Engineer: The site on FliT, a flagellar protein from Chitinibacter, mixes greasy side chains with polar and charged ones and exposed backbone. How does a nanobody cover the hydrophobic parts without leaving polar groups unpaired?

The target sequence is: MAVFEQTIAAHCALQQQLEYTLTLARTEQWDELHERVPALVAQMQSLPVALGGLNPAQQQQLAVCIQRTDELIQALQPVLQNWQTELARLLSNLNTEQKVHNAYQVRF

The starting nanobody is: QVQLQESGGGLVQAGGSLRLSCAVSGILNFLNTVYWYRQAPGKQRELVAIIIFGGKTGYADSAKGRFTISRDNTKNTVYLQMDNLKPEDTAVYYCNAVARGVNYWGQGTQVTVSS

Predicted complex (target, then binder):
């Protein structure tokens, strides 16, 4: 598979996972969302970027694809913050809020 | 309102180096992906380098091995280090980003490489 098609496919796959994760947040399925976060982070960290040999149309296609991925990632950030807040509220009788917050922060 | 401003261009002899800066200002000062494009006179604009979420970088064939894109989040600035410059690198260089569906472009900085 050519590097361009691999890059597009990797972004498409990540977008599908991001969209599903956002759906889990909207339907308040926090347990499943929590289980998926490590895989999402790994997928983001392994995301290929290749510009070699691209004609102008391919460069534009890649830019549009990356833009969509960025929008989904930006949408997910406040969702993760809201989830951390909700978990802390459910655990309000325990002093674990800082530990939970640190455990679920995604570094990029 | 987000603004992008390029700087660091100029005249340099072949084999020389320049470092371009793309400074981000305004309310939305967090950008996941920043693009560097260039456009030579009479040519179509071409993508040169990209830095995406998580710090991954990509380069066009014409830039690979000579150019390095990097980001300093404390200064909200993306850099393009250009080494071993060639006359073919002569162009106006633009940085570009998209935030919340809005496409932001700088005004460009001229790079001229003499032989």
């Amino acid at each position: 598979m050519a590097v361009f098609e691999q890059t597009i496919a990797a972004h498409c796959a990540l977008q599908q996972q991001l969209e599903y994760t956002l759906t889990l947040a909207r339907t308040e399925q926090w347990d499943e969302l929590h289980e998926r976060v490590p895989a999402l982070v790994a997928q983001m960290q392994s995301l290929p970027v290749a510009l070699g040999g691209l004609n102008p149309a391919q460069q534009q296609q890649l830019a549009v694809c990356i833009q969509r991925t960025d929008e989904l990632i930006q949408a997910l950030q406040p969702v993760l913050q809201n989830w951390q807040t909700e978990l802390a509220r459910l655990l309000s009788n325990l002093n674990t809020e800082q530990k939970v917050h640190n455990a679920y922060q995604v570094r990029f | 309102q987000v603004q992008l401003q390029e700087s660091g261009g100029g005249l340099v002899q072949a084999g020389g180096s320049l470092r371009l800066s793309c400074a981000v200002s305004g309310i939305l000062n967090f950008l996941n992906t920043v693009y560097w494009y260039r456009q030579a006179p009479g040519k179509q604009r071409e993508l040169v380098a990209i830095i995406i979420f998580g710090g991954k970088t990509g380069y066009a064939d014409s830039a690979k091995g000579r150019f390095t894109i990097s980001r300093d989040n404390t200064k909200n600035t993306v850099y393009l280090q250009m080494d071993n410059l060639k006359p073919e690198d002569t162009a106006v260089y633009y940085c570009n980003a998209v935030a919340r569906g809005v496409n932001y472009w700088g005004q460009g900085t001229q790079v001229t490489v003499s032989s």

Analyst: That depends on both the size and the chemistry of each side chain. All structures and effects here come from computed models, not measurements. Numbering is sequential along each chain, not by an antibody scheme, and each round is compared with the parent, the best design so far.

Engineer: What does G58F do in the binder's CDR2?

Analyst: The modelled interface deteriorates sharply. G58 only grazes the target's V49 and L51, and with phenylalanine there is no reliable placement of the binder. The ring may simply not fit.

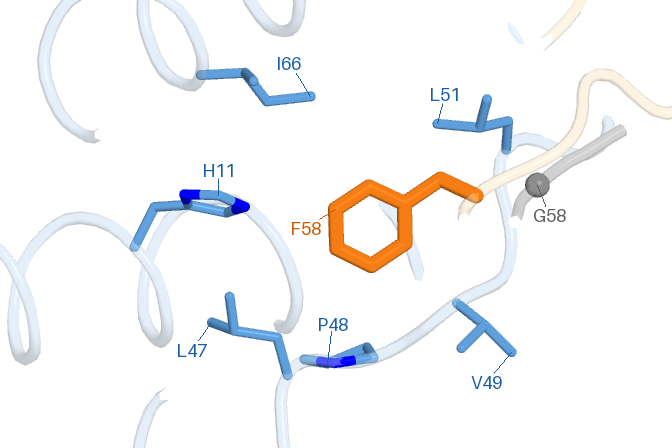
G58F near target L47, V49 and L51, with the old side chain gray, the new one orange and target residues blue. Each close-up shows one of several predicted models, with close polar atoms joined by dashes; the text follows the consensus of the predictions, so the two can differ.

Engineer: And G58Y?

Analyst: It is predicted to be severely damaging. The binding geometry again becomes uncertain, so adding a hydroxyl does nothing to rescue a ring beside that hydrophobic target loop.

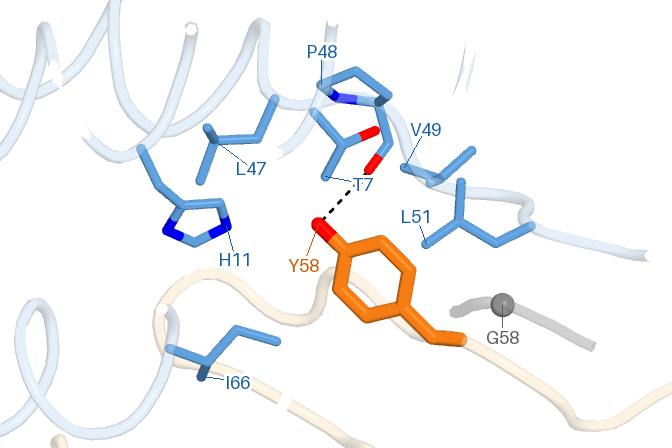
G58Y near target H11, V49 and L51.

Engineer: What about the next CDR2 position, with Y59I?

Analyst: That is predicted to be tolerated, with no gain, so the parent stays. Both side chains just brush the target's L51 and G52, suggesting that this position contributes little.

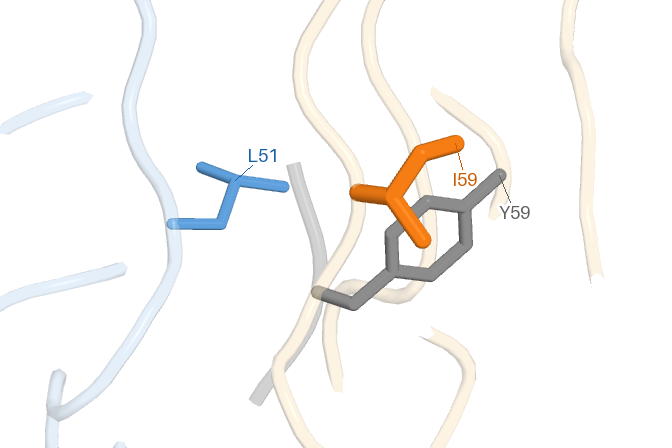
Y59I beside target L51.

Engineer: How does F53I fare, also in CDR2?

Analyst: The modelled interface is about as good as before, and F53 stays. The ring rests against target M44, I73 and F108; isoleucine keeps the latter pair but loses M44. Binder N32 gains a hydrogen bond to target Q74, which may offset that loss.

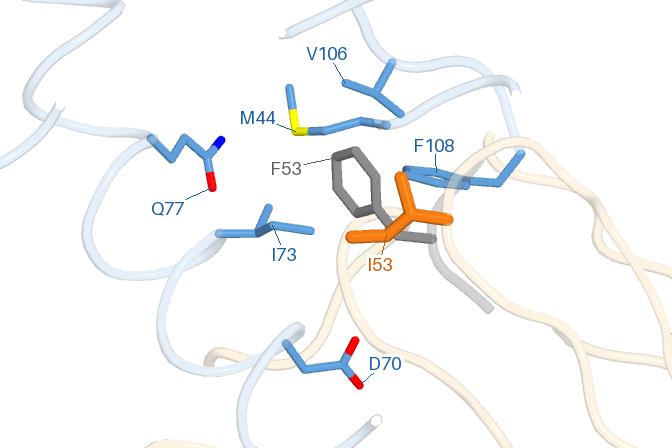
F53I near target M44, I73 and F108.

Engineer: What happens with G54L, next door?

Analyst: The modelled interface improves, and this becomes the parent. Glycine hardly reaches the target's F108, whereas leucine lies against M44 and Q45. Binder K56 also gains hydrogen bonds to the target backbone at Q45 and L47. Leucine suits methionine's greasy side chain and may settle the whole loop.

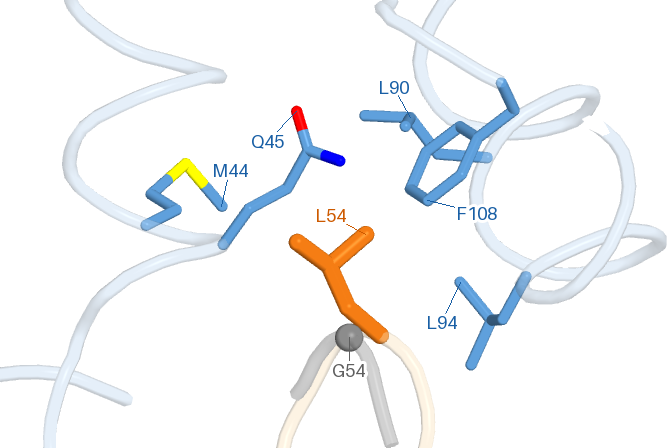
G54L near target M44, Q45 and F108.

Engineer: And L54R on that parent?

Analyst: It is expected to make little difference, so leucine stays. Arginine keeps the contact with target M44 and hydrogen bonds to Q45. Its long carbon stem can plausibly stand in for leucine.

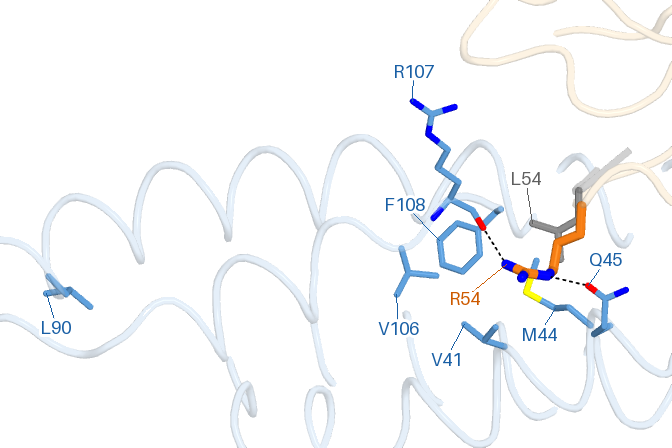
L54R near target M44, Q45 and R107.

Engineer: What of N32L in CDR1 together with F53W?

Analyst: The pair is expected to hurt and is dropped. Binder N32 loses its hydrogen bond to target Q74, with leucine only skimming D70 and Q74. Tryptophan meets the same target residues as phenylalanine: M44, L47, T69 and I73. Losing a polar partner is a plausible cause, but the substitutions cannot be separated.

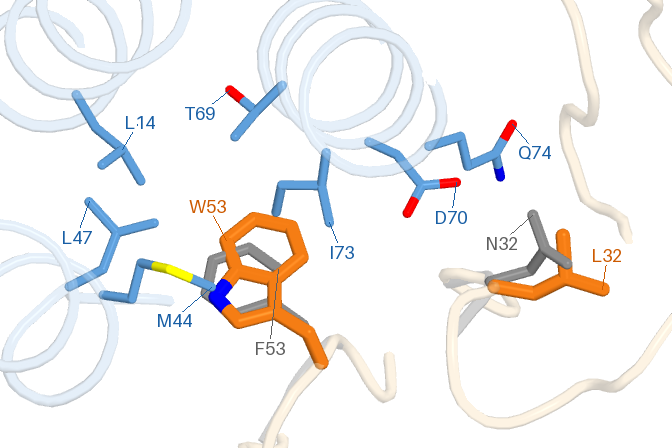
N32L and F53W near target M44, I73, D70 and Q74.

Engineer: How about L31I in CDR1?

Analyst: This is predicted to be advantageous and is carried forward. Leucine leans on target Q77, while isoleucine makes only a faint contact with Q74. The gain may be indirect: binder F30 now sits against Q74 and hydrogen bonds to it through its backbone, perhaps because isoleucine's branching reshapes the loop.

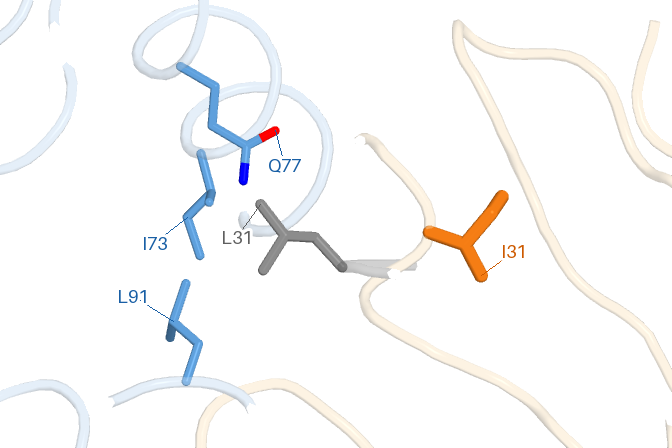
L31I near target I73 and Q77.

Engineer: What do N32R and T33N do together in that loop?

Analyst: The modelled interface improves, and both join the parent. In the previous parent N32 has only weak contacts, whereas arginine forms a salt bridge with target D70 and lies along Q74. N33, like threonine, touches I66 and hydrogen bonds to D70. Binder F53 gains contacts with I66 and D70, while F30 loses Q74. Charge pairing is an attractive explanation, though this round isolates neither substitution.

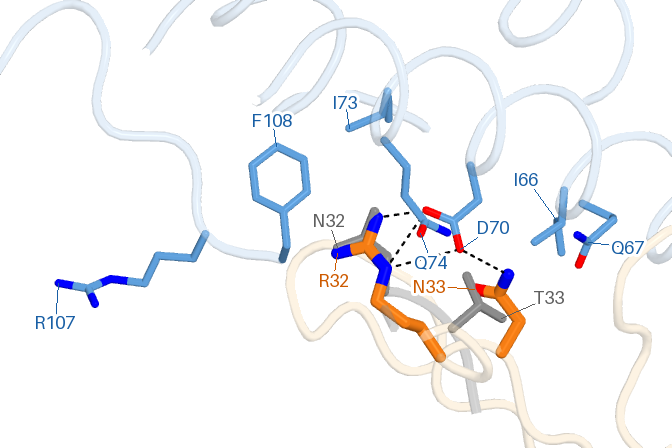
N32R and T33N near target I66, D70 and Q74.

Engineer: And G58A combined with V98I in CDR3?

Analyst: The combination is predicted to be neutral and is not kept. Alanine makes fuller contact than glycine with target V49 and L51, and isoleucine adds A63 to valine's contact with Q67. A methyl group apparently fits at 58, but the extra contacts bring no net benefit.

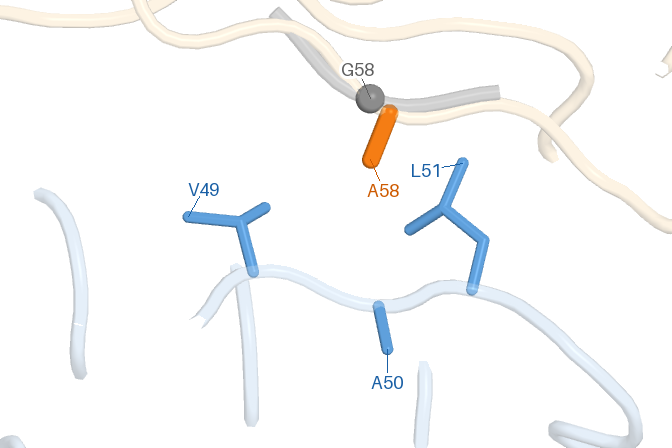
G58A beside target V49, A50 and L51.

Engineer: What does K56R do in CDR2?

Analyst: The modelled interface holds steady, and lysine stays. Both residues hydrogen bond to the target backbone at M44, Q45 and L47 and touch V49, though arginine loses the packing against Q45 and L47. Either positive tip seems to suit these backbone carbonyls.

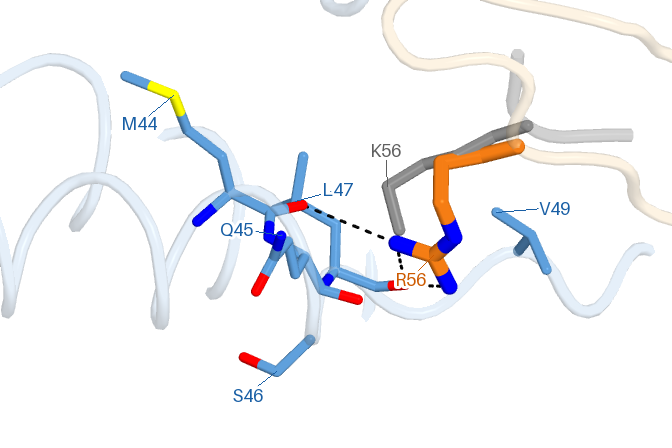
K56R near target M44, Q45, L47 and V49.

Engineer: What about L54R with V98A?

Analyst: Together they are predicted to be damaging, so the parent stands. Arginine keeps target M44 and hydrogen bonds to the backbone of R107, alanine still meets Q67, and binder R32 loses its contact with Q74. L54R alone is tolerated on an earlier parent, but with a different CDR1, so the blame cannot be assigned to V98A.

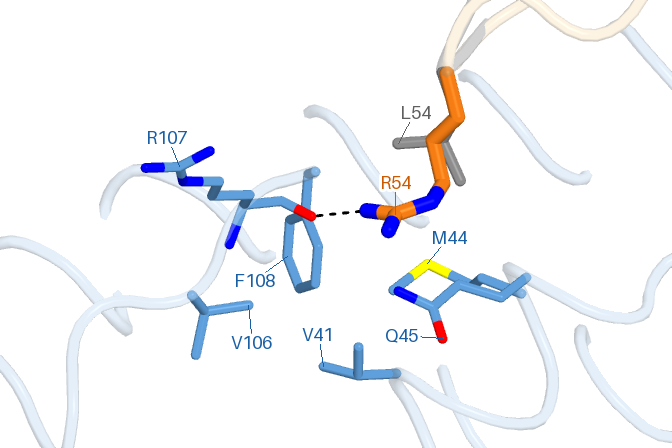
L54R near target M44, Q45 and R107.

Engineer: How does G58L fare?

Analyst: It is expected to hurt badly and is discarded. Leucine does press against target V49 and L51, which glycine scarcely reaches, so the contacts alone do not explain the result. Given the aromatic substitutions and alanine, a size limit is the likeliest reading.

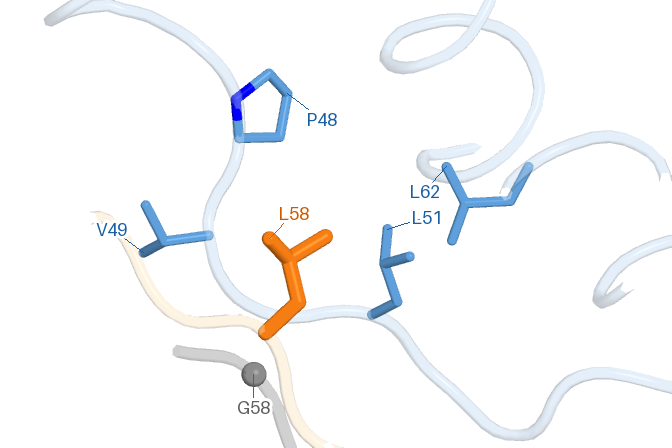
G58L near target P48, V49 and L51.

Engineer: And R32Y with N33E?

Analyst: The modelled interface deteriorates greatly, and neither is kept. No dependable arrangement of the complex emerges. In the parent, both positions engage target D70; this pair removes the positive charge and probably brings a negative one close to that aspartate.

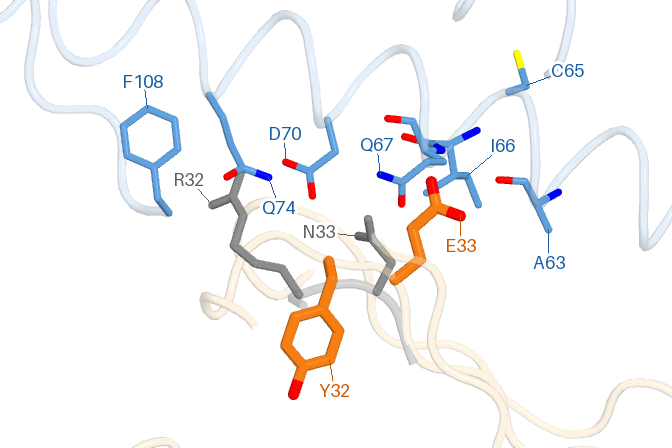
R32Y and N33E near target I66, D70 and Q74, with the variant laid onto the earlier design's pose.

Engineer: What does L54S do?

Analyst: It is predicted to be damaging, and leucine remains. Serine has little contact with target M44, and binder K56 loses its hydrogen bond to the Q45 backbone and its contact with V49. Like glycine, serine seems too short to cover the methionine, which leucine and arginine both reach.

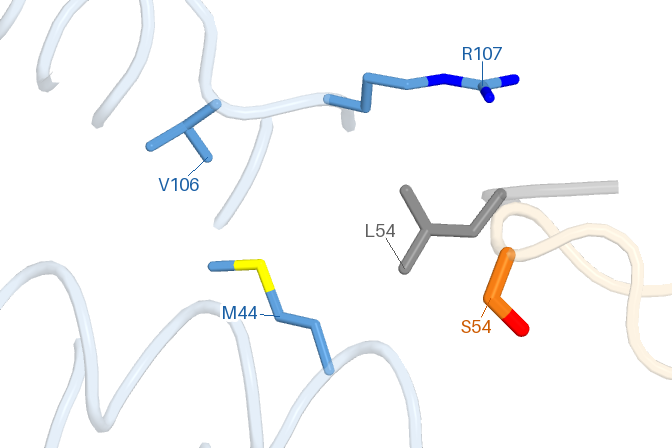
L54S near target M44, V106 and R107.

Engineer: And V98S?

Analyst: The prediction is essentially unchanged, so valine stays. Serine only glances off target Q67, where valine rests against it, suggesting that this CDR3 contact matters little.

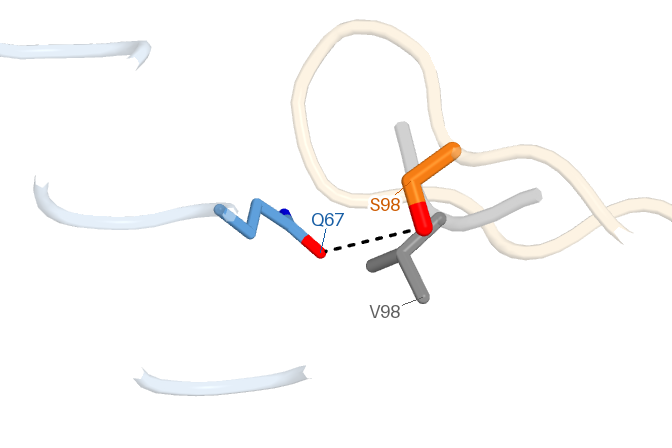
V98S beside target Q67.

Engineer: What about R32Y alone?

Analyst: That is expected to hurt severely and is rejected. Tyrosine keeps the contact with target Q74 but loses the D70 salt bridge, and binder F53 loses I66 and D70. This supports an important role for arginine. It also means the earlier loss with N33E need not come from the glutamate.

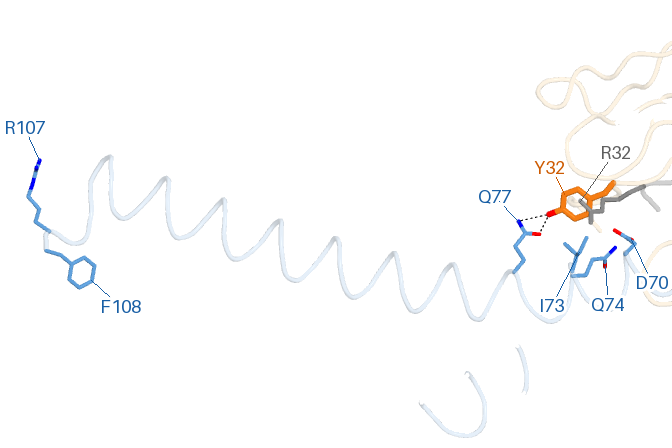
R32Y near target D70, I73 and Q74.

Engineer: Which design comes out best overall?

Analyst: The one carrying L31I, N32R, T33N and G54L. Its modelled interface is far better than the starting one, though the prediction is only moderately confident.

Its sequence is: QVQLQESGGGLVQAGGSLRLSCAVSGILNFIRNVYWYRQAPGKQRELVAIIIFLGKTGYADSAKGRFTISRDNTKNTVYLQMDNLKPEDTAVYYCNAVARGVNYWGQGTQVTVSS

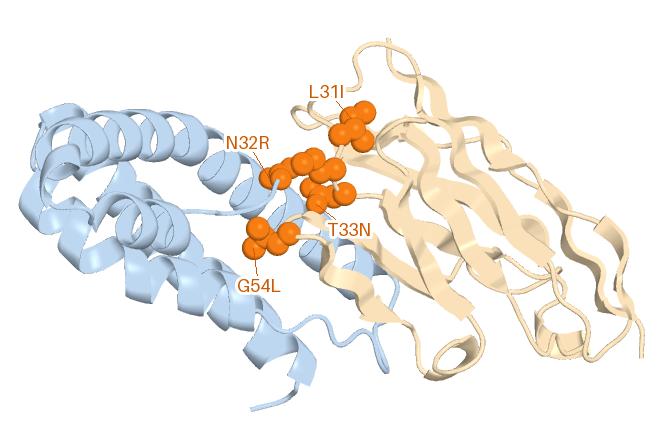
The final complex, with the target pale blue, the binder pale orange and side chains that differ from the start shown as orange spheres.

Engineer: So what does this target want from a binder?

Analyst: The predictions favor arginine at binder position 32, paired with target D70, and a neutral hydrogen-bonding neighbour at 33. Isoleucine is preferred to leucine at 31, apparently for indirect reasons. In CDR2 they favor a hydrophobic residue at 53 against target I66 and I73, a side chain at 54 long enough to cover M44, and lysine or arginine at 56 for the exposed backbone. Binder Y35, Y37, L47, I50 and I52 complete the modelled contact surface but are untested, while 59 and 98 look permissive. The things to avoid are bulk at 58, a very small residue at 54, and giving up the positive charge facing D70.